The target is a lipoprotein from Pseudonocardiaceae.

Target sequence: MYRTASVLICLLFVLTGCGDQDTPPANGEQMRTMTEQEAAQRAEEHIQRAVAALPEEPTLTLQRDDSAECLDPTDSGPRGRYEVGKTYWLDDLRSDRNKEYVAALHEFWTTNNFRVLNDFRPDRLFISVEHNEDAFRMSVTESTEGDLSLGASSPCIWPDGTPPADAGQ

Starting antibody Fv, with each chain numbered sequentially: VH: EVQLVESGGGLVKPGGSLKLSCTASGFDFEGYSMSWVRQTPEKRLEWVAFISRRGDKKYYPDTVKGRFTISRDNAENTLYLQMSSLKSEDTAIYYCARSFQKVFKYWGLGTTLTVSS VL: DIQMTQSPSSLSASLGGRVTITCKASQDISGYVAWYQHKPGKGPRLLIHYLSILQPGIPSRFSGSGSGRDYSFSISNLEPEDVATYYCLQYKSGSSFGAGTKLELK

The predicted pose of the binder on its target:
């Protein structure tokens, strides 16, 4: 049975969370990003590190493993960059301990070089963060049914690591 | 301290059966998936069985599927491996391991099974 | 079944040196690789899980990297206690180990 109906949109760093992108090189030098494959692997690594900080072992049930084009209507920069994201349900945890699990993730993030973007506790069990070195974002959210999910997403990247030939306009 | 203590190994003739046990202590046994891994005389490591924390999911490689059965008793903190139709190729040291998504984090010292005529 | 081809089968290196062990998977394993140290008379010891994540208490001179089908494990600043056999493990589909690499000091 799918549990997709009640997940808050905050689980998805949908498109460009802050709307901005890195400034292109000024004098024709190409700007390199990680590739889509590297970004997906880094997202998984961030998730695995965070899950290891939980007081109990969850079962990770894949919710999202995809990419989406970075679209910001105020951004006049080149098209063709993507956000790569992974999100898992944290299954087989005790839902009556969800406050404790979210607190463990908060502690993990604040001691492992993330900055907190949002923390809606105690009103909602939702935290979003950004890693200070690689700009990956993560979030934890409780669904209306009490299920936790944990996600990671890349900044905007070129899928092949460099702008395509026609990106220079 | 995490402890995993295997027992039940011994000498068995080909075609025979044997049941291994592993007693766990020092952690919440029912909170973790478990596995059996063996080391052959050639020093190769081979995964042989996996069981989820509640026992509702069990996985085996083709080499033992249909001959080996993993089970657990969460009330007794004990993991089992029932082996039947044993072959000389099953000769190995059998390790009990605490798993996380099929990564074997903690291992016991092993119990030796020898299958020989 | 995913096969892991580990190389070399043995190697010898000096104290303070650096070694690299490789594993090639028969298909993409998307970073689901772990690395183990095994000494005689003991159970194997997990060093690294999911590509590059060190277990608690494992020194940073151990490292892992790679992608797709190709993975590497390195030890820098070799110490006497590093004499052991090392194994890679894939866990993308089932679980399968490489054949092992026996490390000796010169």
């Amino acid at each position: 049975m799918y549990r997709t109906a009640s997940v808050l949109i905050c689980l998805l760093f949908v498109l460009t969370g802050c709307g901005d992108q890195d400034t292109p090189p000024a004098n024709g030098e190409q700007m390199r990003t990680m590739t889509e494959q590297e970004a997906a692997q880094r997202a998984e690594e961030h998730i695995q590190r965070a899950v290891a900080a939980l007081p109990e072992e969850p079962t990770l049930t894949l919710q999202r493993d995809d990419s989406a084009e970075c679209l910001d209507p105020t951004d006049s920069g080149p098209r063709g960059r993507y956000e790569v994201g992974k999100t898992y349900w944290l299954d087989d945890l005790r839902s009556d301990r969800n406050k404790e699990y979210v607190a463990a993730l908060h502690e993990f993030w604040t001691t492992n070089n993330f900055r907190v973007l949002n923390d809606f506790r105690p009103d909602r069990l939702f935290i979003s963060v950004e890693h200070n070195e690689d700009a990956f974002r993560m979030s934890v959210t409780e669904s209306t049914e009490g299920d936790l999910s944990l996600g990671a997403s890349s900044p905007c990247i070129w899928p092949d690591g460099t702008p395509p030939a026609d990106a220079g306009q | 301290e995490v402890q995993l203590v295997e027992s039940g190994g011994g000498l068995v003739k080909p075609g025979g059966s044997l049941k291994l046990s592993c007693t766990a202590s020092g952690f919440d046994f029912e909170g973790y998936s478990m596995s059996w891994v063996r080391q052959t005389p050639e020093k190769r490591l081979e995964w042989v069985a996996f069981i989820s924390r509640r026992g509702d999911k069990k996985y085996y490689p083709d080499t033992v599927k249909g001959r080996f059965t993993i089970s657990r008793d969460n009330a007794e903190n004990t993991l089992y491996l029932q082996m039947s139709s044993l072959k000389s190729e099953d000769t190995a040291i059998y390790y009990c391991a605490r798993s996380f998504q099929k990564v074997f984090k903690y291992w016991g010292l092993g119990t030796t099974l020898t299958v020989s005529s | 079944d995913i096969q892991m081809t580990q190389s070399p089968s043995s190697l010898s290196a000096s104290l303070g040196g650096r070694v690299t062990i490789t594993c090639k998977a028969s298909q993409d394993i998307s970073g689901y690789v772990a690395w183990y140290q095994h000494k005689p008379g003991k159970g194997p010891r997990l060093l690294i899980h999911y590509l590059s994540i060190l277990q608690p208490g494992i020194p940073s001179r151990f490292s892992g990297s790679g992608s797709g089908r190709d993975y590497s494990f390195s030890i820098s600043n070799l110490e006497p206690e590093d004499v052991a056999t090392y194994y890679c493990l894939q866990y993308k589909s089932g679980s399968s180990f490489g054949a092992g690499t026996k490390l000796e000091l010169k």

The structures and binding effects that follow all come from computation, and none has been measured.

The first trial is light S52N. Ser52, in CDR-L2, hydrogen-bonds to Glu45 on a target helix. From what the model says, the edit likely diminishes binding greatly. The variant cannot be docked with confidence, so its contacts are unknown. Asparagine can also donate a hydrogen bond, but its larger amide may not fit where the hydroxyl does.

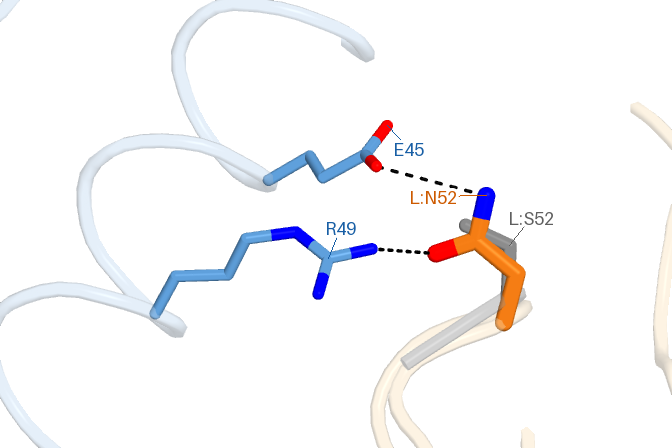
Light S52N near target Glu45 and Arg49, with the old side chain in gray, the new one in orange and target residues in blue. Each close-up shows one of several predicted models, with close polar atoms joined by dashes; a bond that most other predictions lack is treated as absent in the text.

Heavy R53Y alters a CDR-H2 arginine that hydrogen-bonds to the backbones of target Glu57 and Asp92 and rests against Asp92. Were the binder to take on this edit, the predicted result would be a loss of binding. Tyrosine still touches Asp92 and hydrogen-bonds to it, but the backbone bonds disappear, as does the bond from heavy Ser33's backbone to Glu57. A rigid, neutral ring probably cannot replace a flexible, positive donor between these acidic loops.

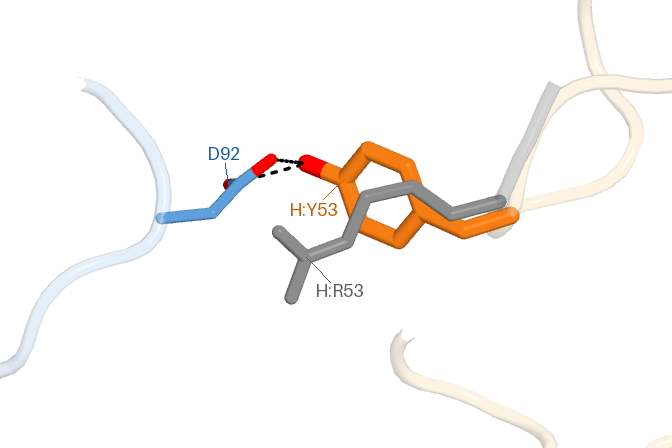
Heavy R53Y beside target Asp92, with the old binder laid onto the new pose.

Light Y50L replaces a CDR-L2 tyrosine lying across target Gln41, Glu44, Glu45 and Gln48. The mutation severely compromises predicted affinity. No reliable pose emerges. A broad ring can cover neighboring turns of a helix, and the shorter, branched leucine presumably cannot.

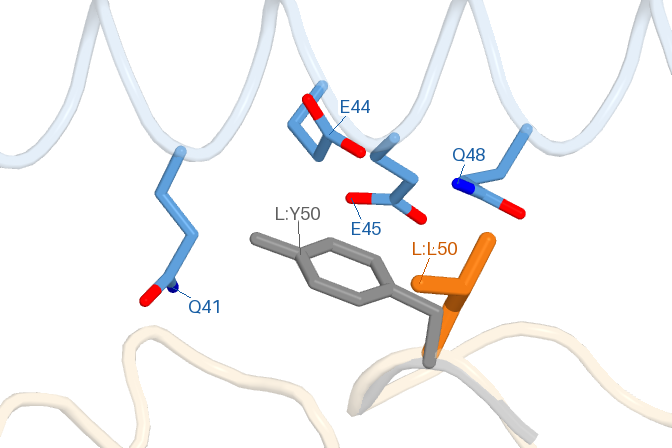
Light Y50L laid onto the earlier design's pose, with target Gln41, Glu44, Glu45 and Gln48.

In light Y32P, the outgoing CDR-L1 tyrosine both leans on target Glu44 and hydrogen-bonds to it. The computed outcome, with the running best as the point of comparison, is a large loss. The model finds no convincing placement for this variant. Proline removes the ring and hydroxyl while constraining the backbone, and any of these changes could be responsible.

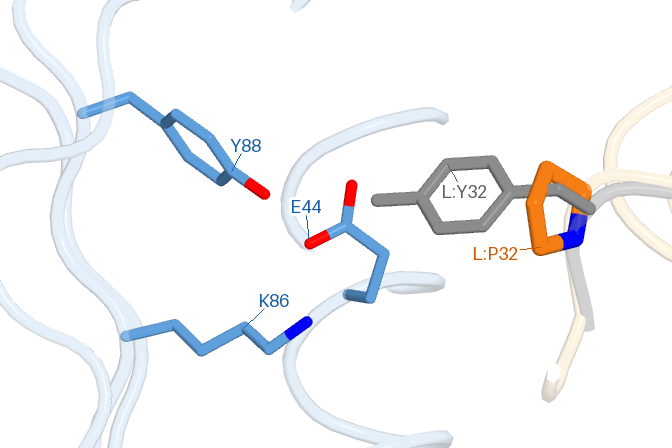
Light Y32P with target Glu44, Lys86 and Tyr88.

Heavy Y32F removes the hydroxyl from a CDR-H1 tyrosine that sits against target Glu57. Set against the running best, the variant is predicted to be stronger, and it is carried forward. Phenylalanine spreads its contact over target Pro55, Glu56 and Glu57. Heavy Asp28 and Glu30 gain salt bridges to target Arg94, although heavy Arg53 also comes near that positive charge. Without the hydroxyl, the ring seems to settle more closely on the target loop, bringing the rest of CDR-H1 along.

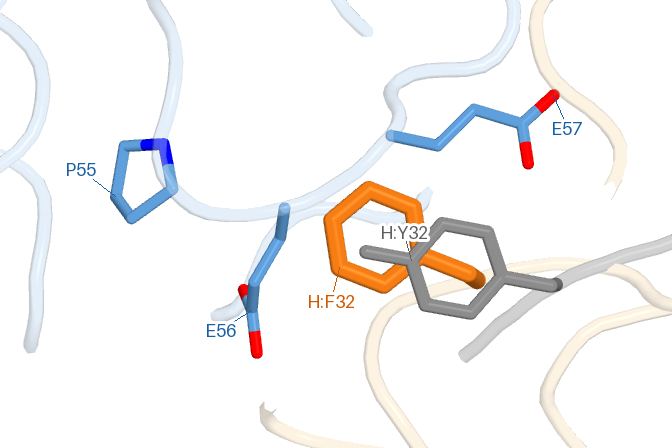
Heavy Y32F with target Pro55, Glu56 and Glu57.

Light G31K adds a long side chain to CDR-L1, where glycine only grazes target Gln41. The model suggests that this edit likely weakens binding. Lysine lies against Gln41 and hydrogen-bonds to it, and heavy Arg53 is no longer close to target Arg94. However, light Tyr32 loses both its packing and its hydrogen bond with target Glu44. The new contact apparently costs a more valuable one next door.

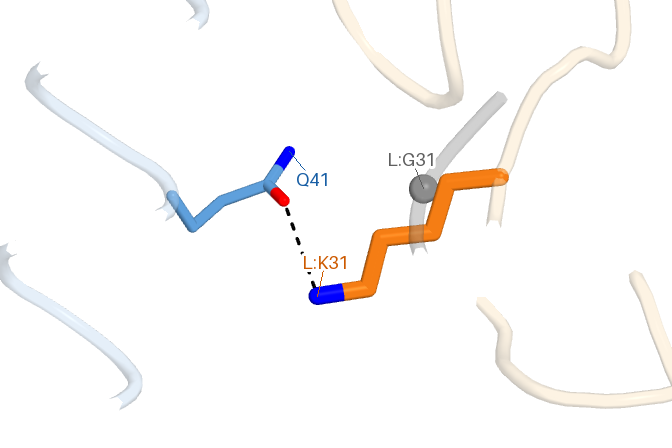
Light G31K with target Gln41.

Heavy V103R changes a CDR-H3 valine that has no consistent contact with the target. Were the binder to adopt it, the expected result would be an improvement in binding, so it joins heavy Y32F in the running best. Arginine merely brushes target Gln48 and Ala52. Elsewhere, heavy Phe100 gains contact with target Pro58, and heavy Arg53 no longer crowds target Arg94. The benefit may therefore be indirect, since the arginine's own contacts hardly explain it.

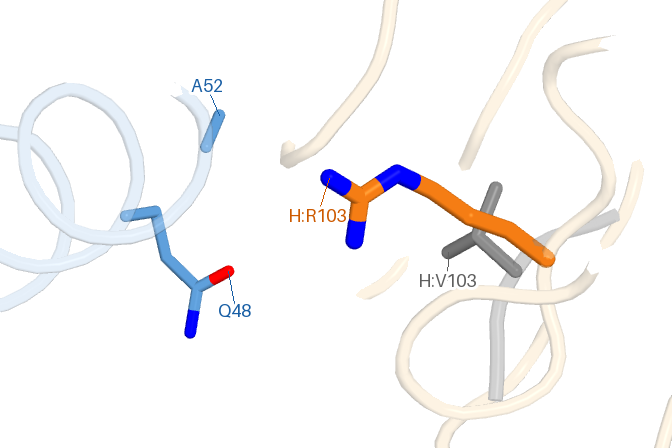
Heavy V103R with target Gln48 and Ala52.

Heavy G31E concerns a CDR-H1 glycine whose backbone hydrogen-bonds to the backbone of target Glu57. The mutation sharply reduces modelled affinity. The glutamate presses against target Glu56, putting like charges together. Heavy Asp28 moves clear of Glu56 but loses a salt bridge to target Arg97, and heavy Phe32 loses target Pro55. Repulsion and added bulk probably push the loop out of position.

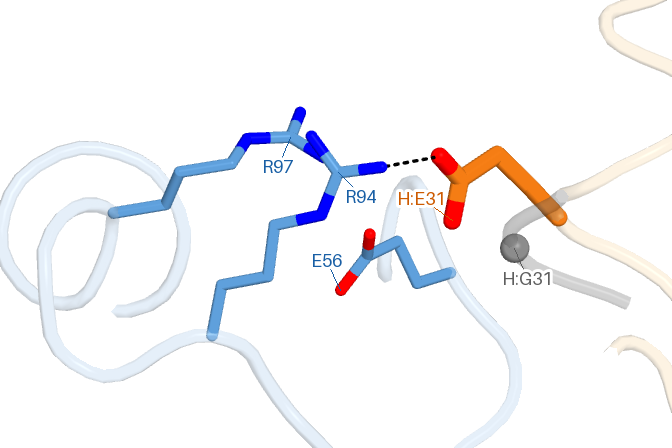
Heavy G31E with target Glu56, Arg94 and Arg97.

Heavy R53S shortens the CDR-H2 arginine, which in the running best hydrogen-bonds to the backbone of target Glu57. The predicted outcome relative to that design is a large loss. Serine makes no lasting contact with the target. It is uncharged and probably too short to reach the backbone.

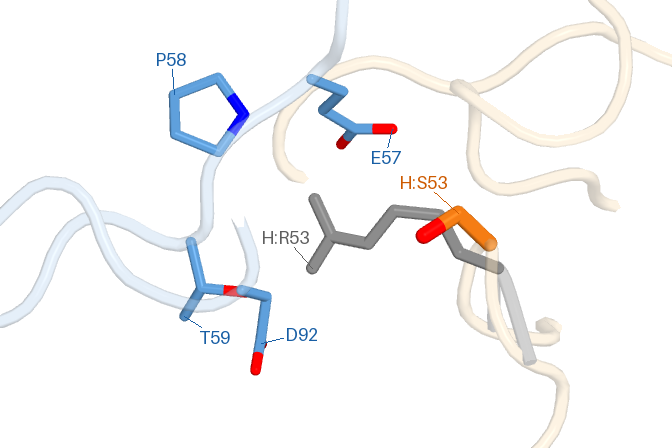
Heavy R53S with target Glu57, Pro58, Thr59 and Asp92.

Light I53R replaces a CDR-L2 isoleucine nestled against target Glu45, Gln48 and Arg49. Versus the running best, the variant is predicted to be much weaker. Its pose is too uncertain to interpret. Arginine might pair with Glu45, but it would also bring positive charge toward Arg49 and give up a compact hydrophobic surface.

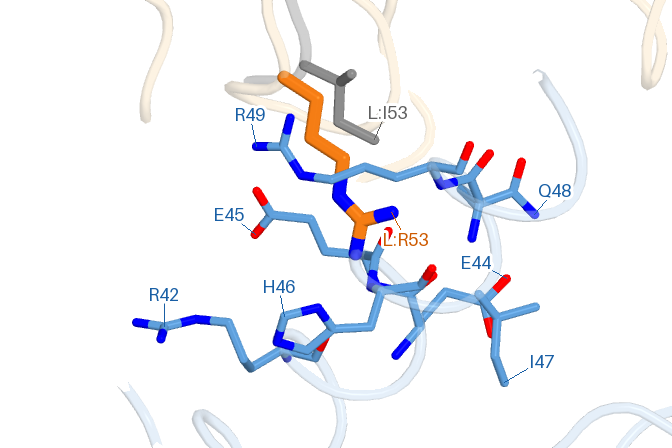
Light I53R laid onto the earlier design's pose, with target Arg42 and Glu44 through Arg49.

Heavy F32H exchanges the ring that covers target Pro55, Glu56 and Glu57. According to the model, binding likely falls steeply. Histidine keeps only a glancing contact with Glu57. The bridge from heavy Asp28 to target Arg97 is lost, along with heavy Gly31's backbone bond to Glu57. A smaller, more polar ring appears unable to hold CDR-H1 against the target.

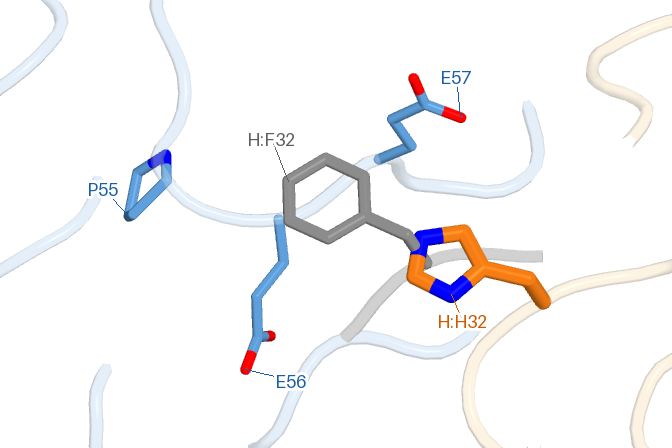
Heavy F32H with target Pro55, Glu56 and Glu57.

Light I53Y puts a ring in place of the isoleucine touching target Glu45, Gln48 and Arg49. Were the binder to take it on, the predicted result would be a major loss of binding. Of those residues, tyrosine retains only Arg49. Heavy Gln101 gains a hydrogen bond to the backbone of target Pro58, while heavy Phe100 loses its contact with that proline. Together with the arginine variant, this suggests that the site suits a compact nonpolar side chain.

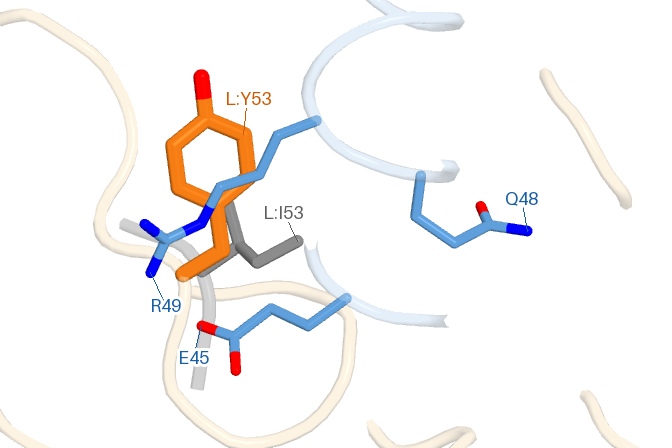
Light I53Y with target Glu45, Gln48 and Arg49.

Light Y50T revisits the CDR-L2 tyrosine, now resting on target Glu44, Glu45 and Gln48. The mutation greatly compromises computed affinity. No dependable pose results. Threonine offers a hydroxyl and leucine offers hydrophobic bulk, yet neither substitutes, so the large flat ring is probably what counts.

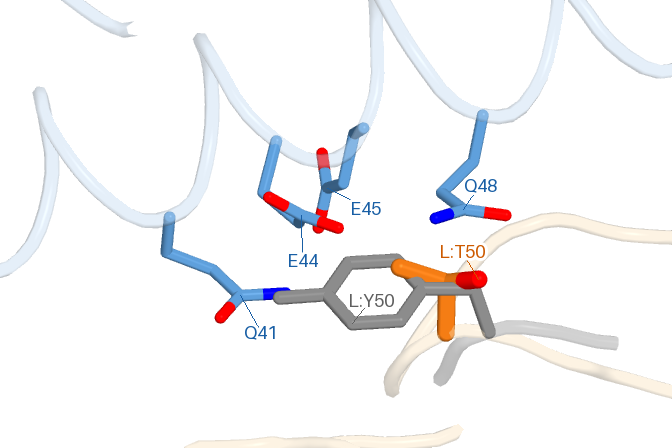
Light Y50T laid onto the earlier design's pose, with target Gln41, Glu44, Glu45 and Gln48.

Heavy R53K swaps one basic residue for another where arginine bonds to the backbone of target Glu57. Compared with the running best, the predicted outcome is a gain, and the edit is kept. Lysine preserves that bond, adds a salt bridge to target Glu56, and both touches target Asp92 and hydrogen-bonds to its backbone. It has the charge and flexible reach that tyrosine and serine lack, and its smaller tip may fit between the loops better than arginine's.

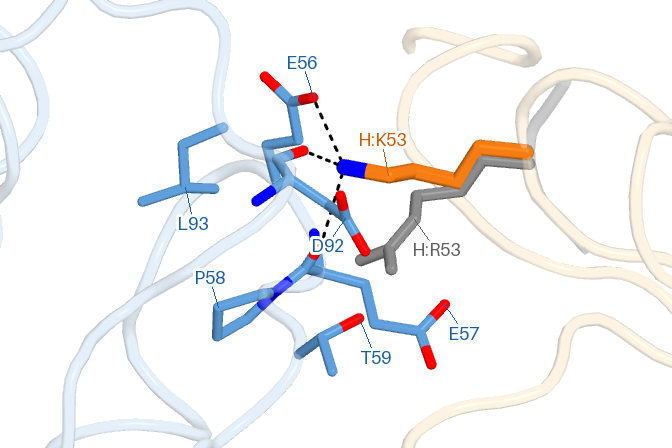
Heavy R53K with target Glu56, Glu57, Pro58, Thr59, Asp92 and Leu93.

Heavy R54A trims the neighboring CDR-H2 arginine, which forms a salt bridge with target Asp92 in the starting design but has no stable contact in the running best. Predicted binding is about equivalent, and the edit is not adopted. Alanine also stays clear of the target, which suggests that this side chain contributes little in the present pose.

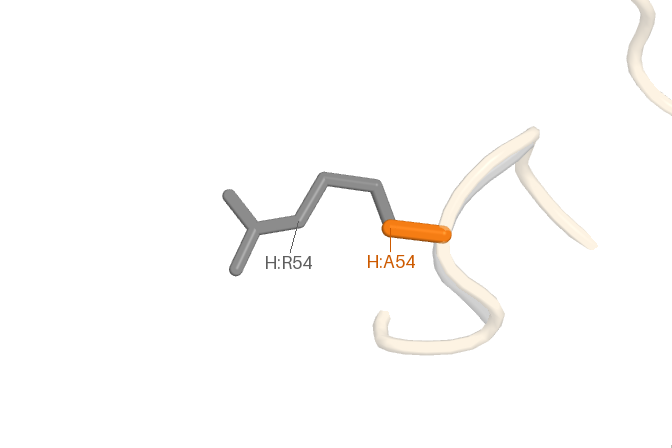
Heavy R54A, with no target residue near enough to be drawn.

Heavy F32L puts an aliphatic side chain where phenylalanine spans target Pro55, Glu56 and Glu57. From what the model says, it likely diminishes binding greatly. Leucine reaches only Glu57, and heavy Asp28 loses its bridges to target Arg94 and Arg97, though it also escapes target Glu56. Hydrophobicity alone seems insufficient. The results for tyrosine, histidine and leucine together point to a full-sized, nonpolar aromatic ring.

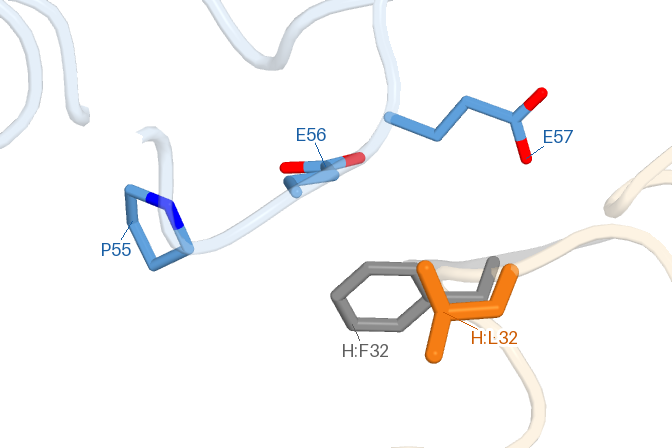
Heavy F32L with target Pro55, Glu56 and Glu57.

The best design overall carries heavy Y32F/R53K/V103R and an unchanged light chain. It is predicted to bind far better than the start, with a confidently modelled interface.

Final design: VH: EVQLVESGGGLVKPGGSLKLSCTASGFDFEGFSMSWVRQTPEKRLEWVAFISKRGDKKYYPDTVKGRFTISRDNAENTLYLQMSSLKSEDTAIYYCARSFQKRFKYWGLGTTLTVSS VL: DIQMTQSPSSLSASLGGRVTITCKASQDISGYVAWYQHKPGKGPRLLIHYLSILQPGIPSRFSGSGSGRDYSFSISNLEPEDVATYYCLQYKSGSSFGAGTKLELK

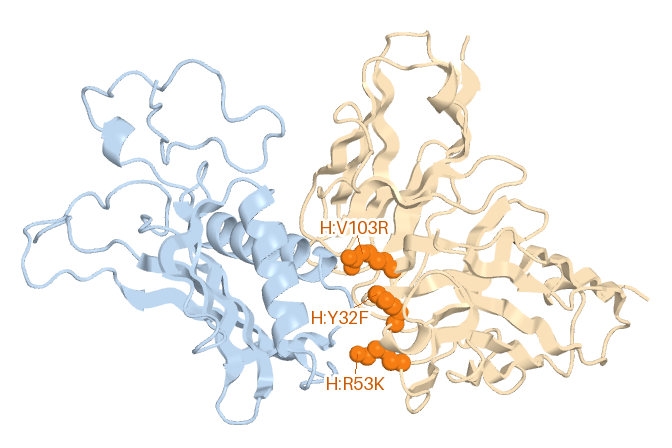
The whole final complex, with the target in pale blue, the binder in pale orange and side chains that differ from the start as orange spheres.

The predictions favor a binder that holds the target's helix from Gln41 to Ala52 together with the loops around Glu57 and Asp92. On the helix, they favor tyrosine at light 32 for Glu44, a broad tyrosine ring at light 50, and a compact isoleucine at light 53. Light 52 prefers serine to asparagine, and light Leu51 rests on Gln41.

On the loops, they favor phenylalanine at heavy 32 and a long, positive side chain at heavy 53, with lysine the best tried. Glycine at heavy 31 and serine at heavy 33 hydrogen-bond to target Glu57, while acidic heavy 28 and 30 meet the basic patch of target Arg94 and Arg97. Heavy Phe100 and Gln101 also engage Glu57, and arginine is preferred to valine at heavy 103, perhaps indirectly. Heavy 54 tolerates alanine.

The predictions argue against replacing the contacting rings with smaller side chains, enlarging light 53, or placing an acid at heavy 31 beside target Glu56. They also disfavor lysine at light 31, where a new hydrogen bond comes with the loss of a neighbor's hold on the target.